Biochemist: The target is a transglycosylase SLT domain-containing protein from Sphingomonadales, with this sequence: MSSYLGSVSNAGDRVTRAIAASAQRTGVDFDYLMGQARIESGLNPNAKAGTSSATGLYQFIDQSWLGVVEKHGYKHGLDWAANAIQRDGRGRYRVDDPQTRQSILALRKNPEIAALMAGAFRTQEMREIQVHRRG

The starting minibinder is: QLISFIKEAVKNASPEKREKVEKLLKEFEKKFKEKGLKFGNSPTDETFELQRELKLEVFDIIMS

Predicted structure:
């Protein structure tokens, strides 16, 4: 049995467990997701950018968050959120009810949900990167 | 910040990895210009996804 250093509960332990769970569920490499979170937010689930709408552990902007939740939220108990997200005539994501919109966007600060959505988003990005770089 | 991320990422990188990152930066500077976006500034929602794509590709190079 491995022994744990610093296994007493703190915000860092919760974030690490959230990222590990995402890696397991999405198949994205744990070290990649951990490195990304360090890069994006310094592992701070409450991070807010000053120049954009980027929020949370993985610094999702509003449109990216709404998009990943609309596409992948049903897999993770977020049917209520996914069902509320619509596409407008230009393909942008919107939520008609302001309080529902606020609740969905606030999930970016939940490290478990943010990490799951980051894993899902990474699989889409990996497909995009592979196609583009091969061109 | 994007620039400080890139500087830190390449700090201990091999010459081969630094060259790959430099080529990647030139590619992305072109992509930014084609979209009428400024490279290297603090991200806005408009620039965020392209800057994130660059950060991830730098990360992939460094971790390879």
């Amino acid at each position: 049995m491995s022994s744990y250093l610093g296994s007493v509960s703190n915000a860092g332990d919760r974030v690490t467990r959230a990222i590990a769970a995402s890696a397991q569920r999405t198949g994205v490499d744990f070290d990649y997701l951990m490195g990304q979170a360090r890069i994006e937010s310094g592992l701070n689930p409450n991070a807010k950018a000053g120049t954009s709408s980027a929020t949370g552990l993985y610094q999702f902007i509003d449109q990216s968050w709404l998009g990943v939740v609309e596409k992948h939220g049903y897999k993770h108990g977020l049917d209520w959120a996914a069902n509320a997200i619509q596409r407008d005539g230009r393909g942008r994501y919107r939520v008609d009810d302001p309080q529902t919109r606020q609740s969905i966007l606030a999930l970016r600060k939940n490290p478990e949900i943010a990490a799951l959505m980051a894993g899902a988003f990474r699989t889409q990005e990996m497909r995009e990167i592979q196609v583009h770089r091969r061109g | 910040q994007l620039i400080s991320f890139i500087k830190e990422a390449v700090k201990n990188a091999s010459p081969e990895k630094r060259e790959k990152v430099e080529k990647l930066l030139k590619e992305f500077e072109k992509k930014f210009k084609e979209k009428g976006l400024k490279f290297g500034n603090s991200p806005t929602d408009e620039t965020f996804e392209l800057q994130r794509e660059l950060k991830l590709e730098v990360f992939d190079i460094i971790m390879s």

Structural biologist: Every structure and binding outcome here is a prediction, with no measured affinity behind it.

Biochemist: Is the F48M candidate expected to bind less well than the starting design?

Structural biologist: Yes, weaker binding is predicted. Phe48, in the binder's third helix, rests against the target's Ala54, Gln59 and Ile61. With methionine, the model cannot place the binder confidently. Perhaps a flexible chain fits this loop surface less well than a flat ring. The starting design remains the incumbent.

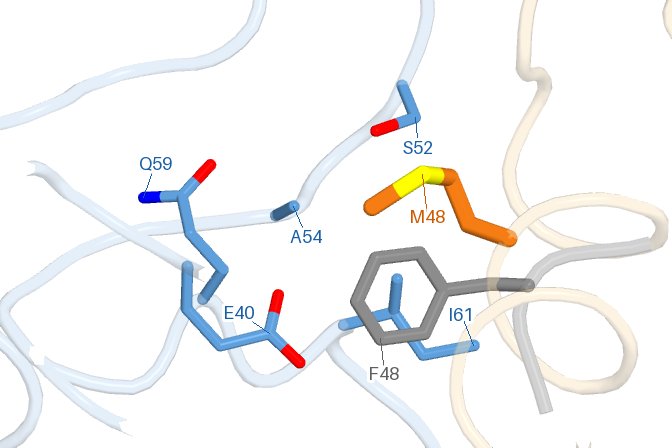
F48M near the target's Ala54, Gln59 and Ile61, with the old side chain gray, the new one orange and target residues blue. Here and below, any dashes link polar atoms that lie close in one sampled model; the description keeps to bonds found in a majority of the models.

Biochemist: Can you tell me whether F48H improves or worsens predicted binding?

Structural biologist: It is predicted to improve it. Histidine gives up the contact with the target's Ala54, but still lies against Gln59 and Ile61 and adds a hydrogen bond to the Gln59 backbone. A ring that can both pack and hydrogen-bond seems to suit this loop. This candidate becomes the incumbent.

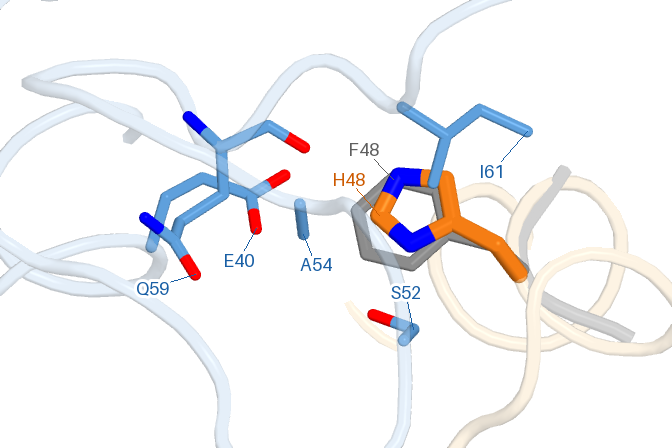
F48H beside the target's Ala54, Gln59 and Ile61.

Biochemist: Is F5R + D45L + F59R predicted to bind less well than the incumbent?

Structural biologist: Yes, far less well in the prediction, so it is dropped. The binder's Phe5, in the first helix, and Phe59, in the third, both cover the target's Ile39, with Phe59 also touching Gly35. The binder's Asp45 hydrogen-bonds to the target's Ser53. No reliable binding position emerges afterwards. Putting charges on a hydrophobic patch and removing hydrogen bonds could both hurt, but their effects cannot be separated.

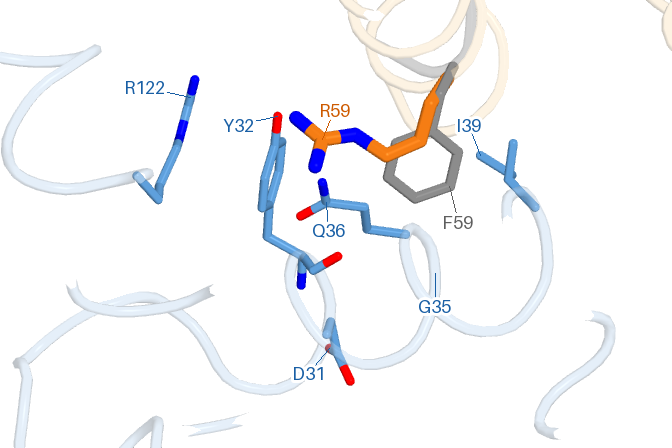
F59R near the target's Tyr32, Gly35 and Ile39, with the variant laid onto the earlier design's pose.

Biochemist: What's the likely effect of R52K?

Structural biologist: Likely no real change. Arg52, in the binder's third helix, forms a salt bridge with the target's Glu125. Lysine instead lies against the target's Glu40 and hydrogen-bonds to its Tyr58 backbone. The binder's His48 also picks up the target's Ala54, and its Glu49 picks up Ile61. The gains and loss apparently balance, and the incumbent stays.

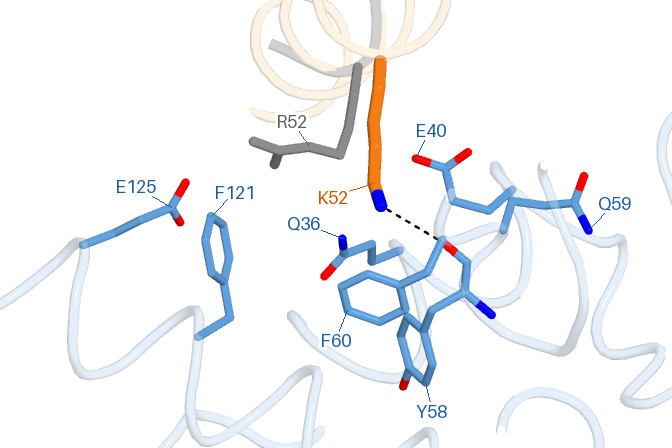
R52K among the target's Glu40, Tyr58 and Glu125.

Biochemist: Would H48Y be expected to bind less well than the incumbent?

Structural biologist: Yes, weaker binding is expected. The binder's His48 hydrogen-bonds to the target's Gln59 backbone and touches Ile61, whereas tyrosine leaves the docking uncertain. Since phenylalanine is accommodated here, the added hydroxyl may make the side chain too long. We keep histidine.

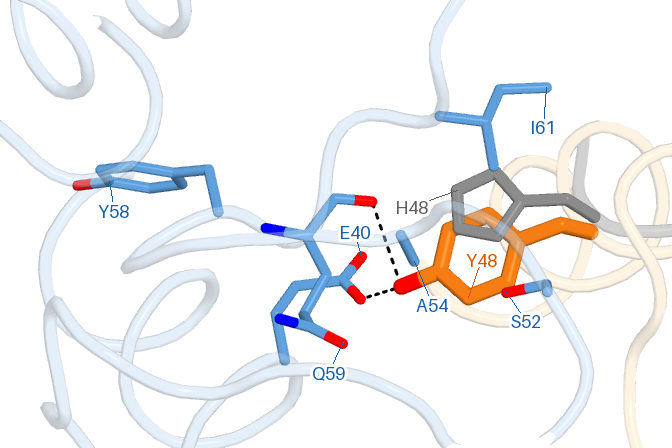
H48Y near the target's Ala54, Gln59 and Ile61.

Biochemist: Can you tell me whether D45Y improves or worsens binding in the prediction?

Structural biologist: It worsens predicted binding sharply. Early in the binder's third helix, Asp45 hydrogen-bonds to both the side chain and backbone of the target's Ser53 and sits against Ile61. Tyrosine yields no dependable arrangement, plausibly because a bulky ring cannot reproduce a small carboxylate's close polar fit. Aspartate stays.

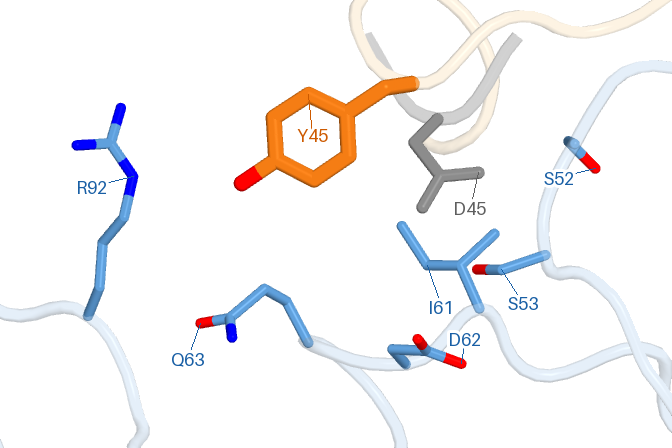
D45Y near the target's Ser53 and Ile61, with the variant superposed on the earlier design's pose.

Biochemist: Is S42A + R52K + F59L predicted to bind less well than the incumbent?

Structural biologist: No, it is predicted to bind better, and becomes the incumbent. In the binder's loop, Ala42 touches the target's Thr51 as serine does. Lys52 again trades the target's Glu125 for Glu40 and the Tyr58 backbone. Leu59 keeps the target's Gly35 and exchanges Ile39 for Tyr32 and Gln36, so a smaller hydrophobic side chain appears to fit this helical face.

Elsewhere, the binder's Asp60 gains a salt bridge with the target's Arg122, His48 and Glu49 again reach Ala54 and Ile61 respectively, and Lys55 leaves Ile39. R52K alone looks neutral, but no individual substitution can claim the improvement.

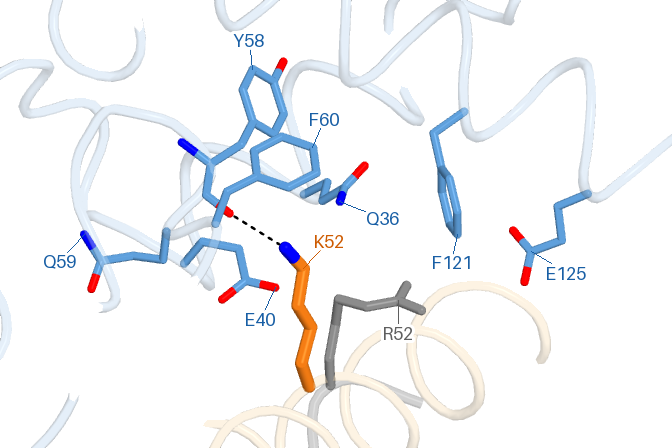
R52K with the target's Glu40, Tyr58 and Glu125.

Biochemist: What's the likely effect of D45Q?

Structural biologist: Likely a large loss in predicted binding. The binder's Asp45 still grips the target's Ser53, but with glutamine the model finds no convincing complex. Glutamine can hydrogen-bond, yet it is longer and uncharged, which suggests that polarity alone is insufficient. The incumbent stands.

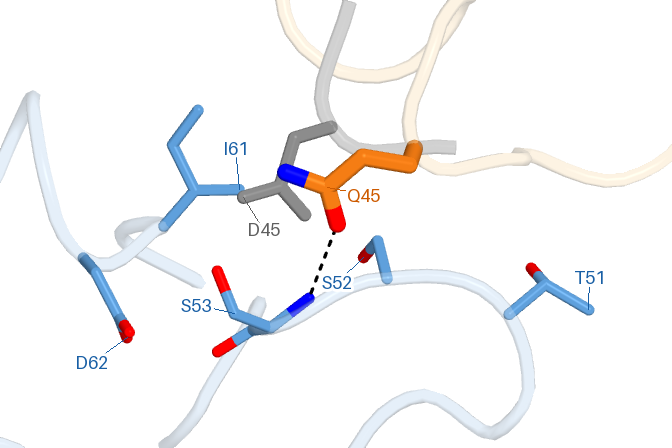
D45Q beside the target's Ser53 and Ile61.

Biochemist: Would H48R be expected to bind less well than the incumbent?

Structural biologist: Yes, much weaker binding is predicted. The binder's His48 now nestles against the target's Ala54, Gln59 and Ile61 while bonding to the Gln59 backbone. Arginine gives no trustworthy placement. It can donate hydrogen bonds too, but its length and charge may be hard to accommodate. Histidine is retained.

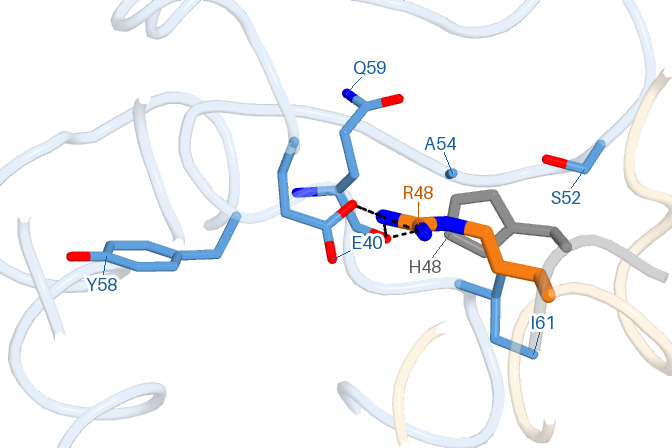
H48R near the target's Ala54, Gln59 and Ile61.

Biochemist: Can you tell me whether A9M improves or worsens modelled binding?

Structural biologist: It improves it in the model. Ala9, in the binder's first helix, has no consistent contact with the target, while methionine reaches the target's Ile39. The binder's Lys55 also returns to Ile39, losing its salt bridge with the target's Glu40. Fuller burial of that hydrophobic side chain probably explains the gain. This is the new incumbent.

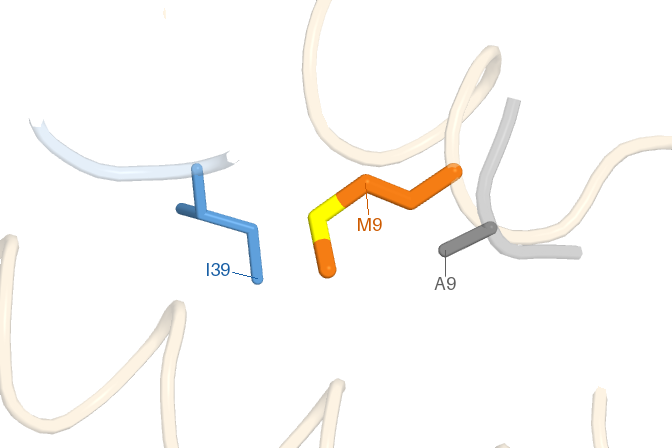
A9M beside the target's Ile39.

Biochemist: Is E53K predicted to bind less well than the incumbent?

Structural biologist: No, it is expected to bind about as well. Neither glutamate nor lysine at this third-helix position engages the target consistently, which may be why reversing the charge matters little. The binder's Lys55 regains its salt bridge with the target's Glu40, without evident benefit. The substitution is not carried forward.

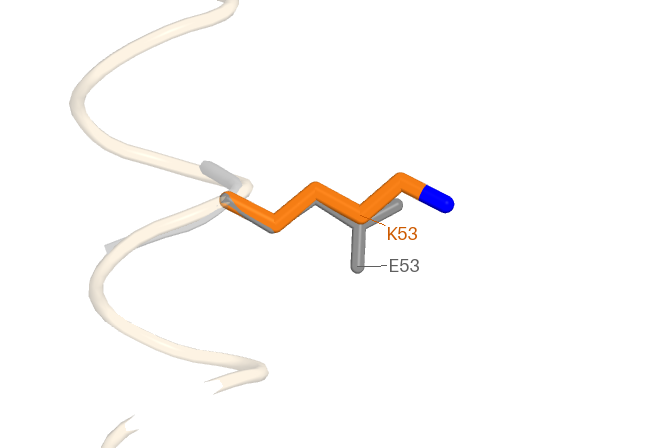
E53K, with no target residue close enough to be drawn.

Biochemist: What's the likely effect of K52I?

Structural biologist: Likely a steep loss in computed binding. The binder's Lys52 extends along the target's Glu40 and hydrogen-bonds to the Tyr58 backbone. With isoleucine, the binder's position becomes uncertain. Arginine and lysine both serve here, so this acidic region seems to need reach and positive charge, which isoleucine lacks. Lysine stays.

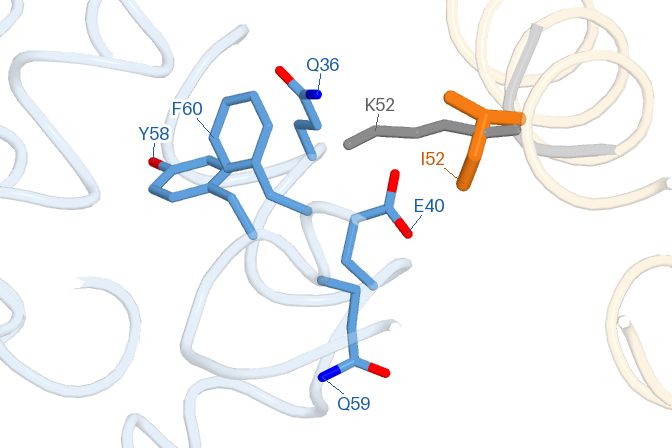
K52I near the target's Glu40 and Tyr58.

Biochemist: Would D45S be expected to bind less well than the incumbent?

Structural biologist: Yes, far weaker binding is expected. Replacing the binder's Asp45, with its bonds to the target's Ser53 and contact with Ile61, again leaves no credible docking. Serine is small, so excess bulk cannot be the whole story at this position. The site probably depends on aspartate's particular length and charge, and we keep it.

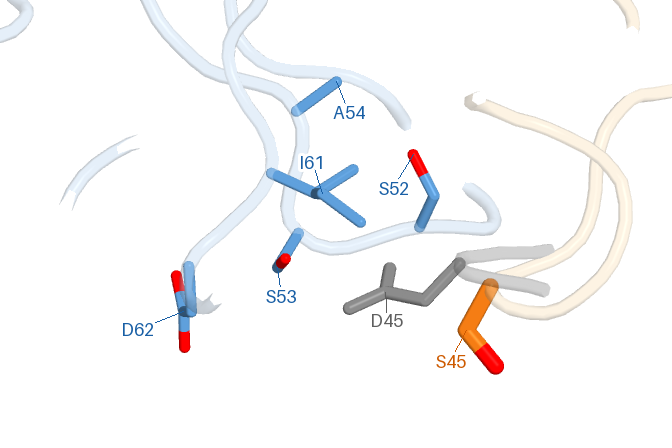
D45S near the target's Ser53 and Ile61, with the variant overlaid on the earlier design's pose.

Biochemist: Can you tell me whether P43D improves or worsens predicted binding?

Structural biologist: It is computed to improve it, making this candidate the incumbent. Proline and aspartate at this binder loop position both hydrogen-bond through their backbone to the target's Thr51. The binder's Ala42 loses touch with Thr51, while its Lys52 gains a salt bridge with the target's Glu40. Removing proline may let the binder settle differently, but the local contacts do not explain the gain.

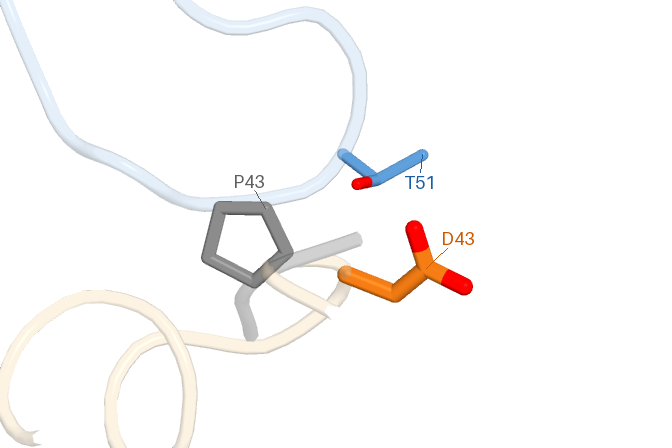
P43D next to the target's Thr51.

Biochemist: Is K55A predicted to bind less well than the incumbent?

Structural biologist: Yes, less well according to the prediction. Lys55, in the binder's third helix, lies against the target's Ile39, which alanine only grazes. Lysine's long hydrocarbon stem probably provides useful hydrophobic cover, so it is kept.

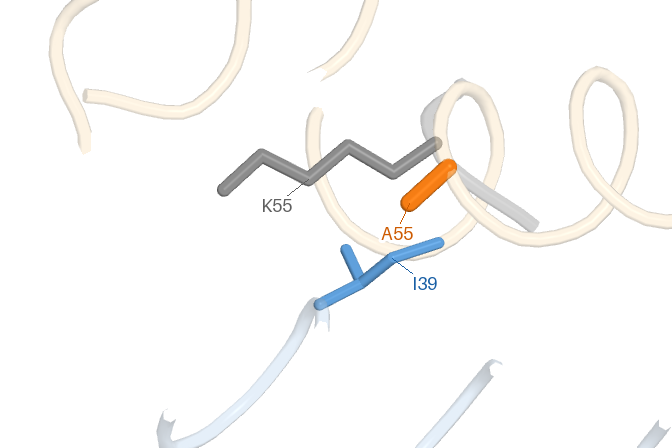
K55A beside the target's Ile39.

Biochemist: What's the likely effect of D43Y + H48D + L56M?

Structural biologist: Likely a loss in modelled binding. The binder's Tyr43 scarcely meets the target's Thr51, and Ala42 takes over the backbone hydrogen bond. Asp48 keeps the target's Ile61 but abandons Ala54 and the Gln59 backbone, bonding to the target's Ser52 instead. Met56, in the third helix, keeps leucine's contact with the target's Gln36 and adds Ile39. The salt bridge to the target's Glu40 passes from the binder's Lys52 to Lys55. Losing the histidine may contribute, but these substitutions are not isolated. None is adopted.

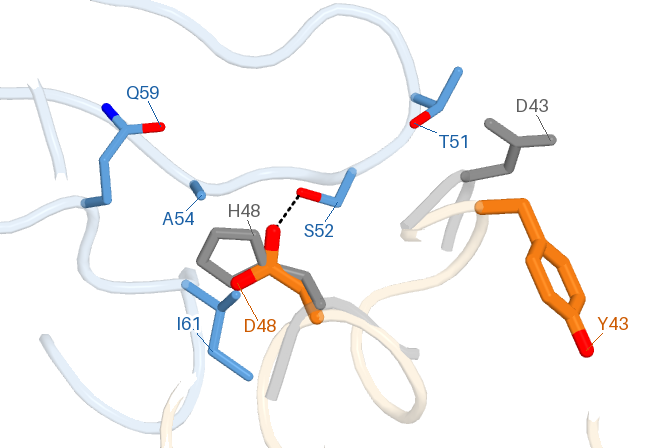
H48D and D43Y near the target's Thr51, Ser52, Gln59 and Ile61.

Biochemist: Would E49H be expected to bind less well than the incumbent?

Structural biologist: Yes, a large drop is predicted. Glu49, in the binder's third helix, runs along the target's Ile61 and hydrogen-bonds to its Ser64. Histidine hardly reaches either, suggesting that a shorter, stiffer side chain cannot do both jobs. Glutamate remains.

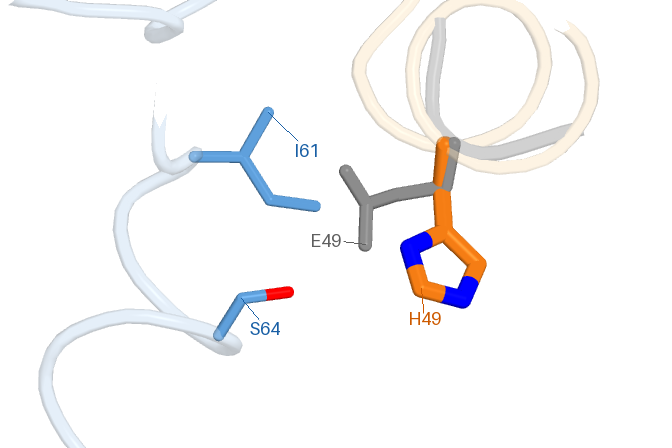
E49H beside the target's Ile61 and Ser64.

Biochemist: Which design comes out best overall?

Structural biologist: The one carrying A9M + S42A + P43D + F48H + R52K + F59L. It has a confidently modelled interface and is predicted to bind far better than the starting design. Its sequence is: QLISFIKEMVKNASPEKREKVEKLLKEFEKKFKEKGLKFGNADTDETHELQKELKLEVLDIIMS

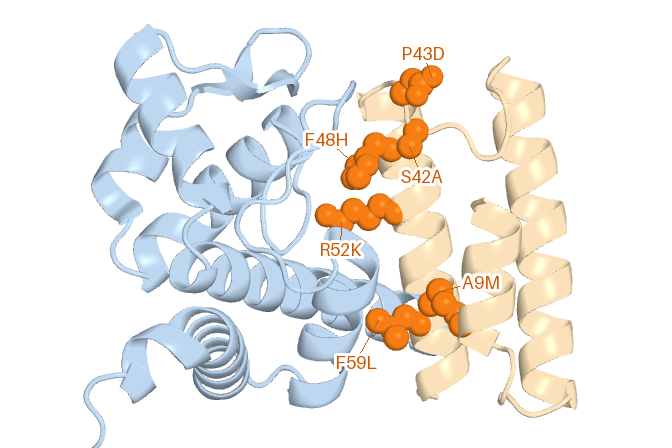
The final complex, with the target pale blue, the binder pale orange and side chains that differ from the start as orange spheres.

Biochemist: So what does this target want from a binder?

Structural biologist: The predictions favor precise polar contacts beside a well-covered hydrophobic patch. On the polar side, they favor the binder's Asp45 against the target's Ser53, His48 against the Gln59 backbone and Glu49 against Ser64, all gathered around the target's Ile61. Binder position 52 suits a long, positive side chain near the target's glutamates. Aspartate is preferred to proline at 43, although its bond to the target's Thr51 comes from the backbone.

On the hydrophobic side, they favor covering the target's Ile39 with the binder's Phe5, Met9, Leu59 and the stem of Lys55. The binder's Leu56, Asp60 and Met63 meet the target's Gln36, Arg122 and Tyr32 respectively, though none is varied alone.

They disfavor tyrosine, glutamine or serine at binder position 45; methionine, tyrosine or arginine at 48; histidine at 49; isoleucine at 52; and alanine at 55. Position 53, which makes no lasting contact, appears to accept either charge.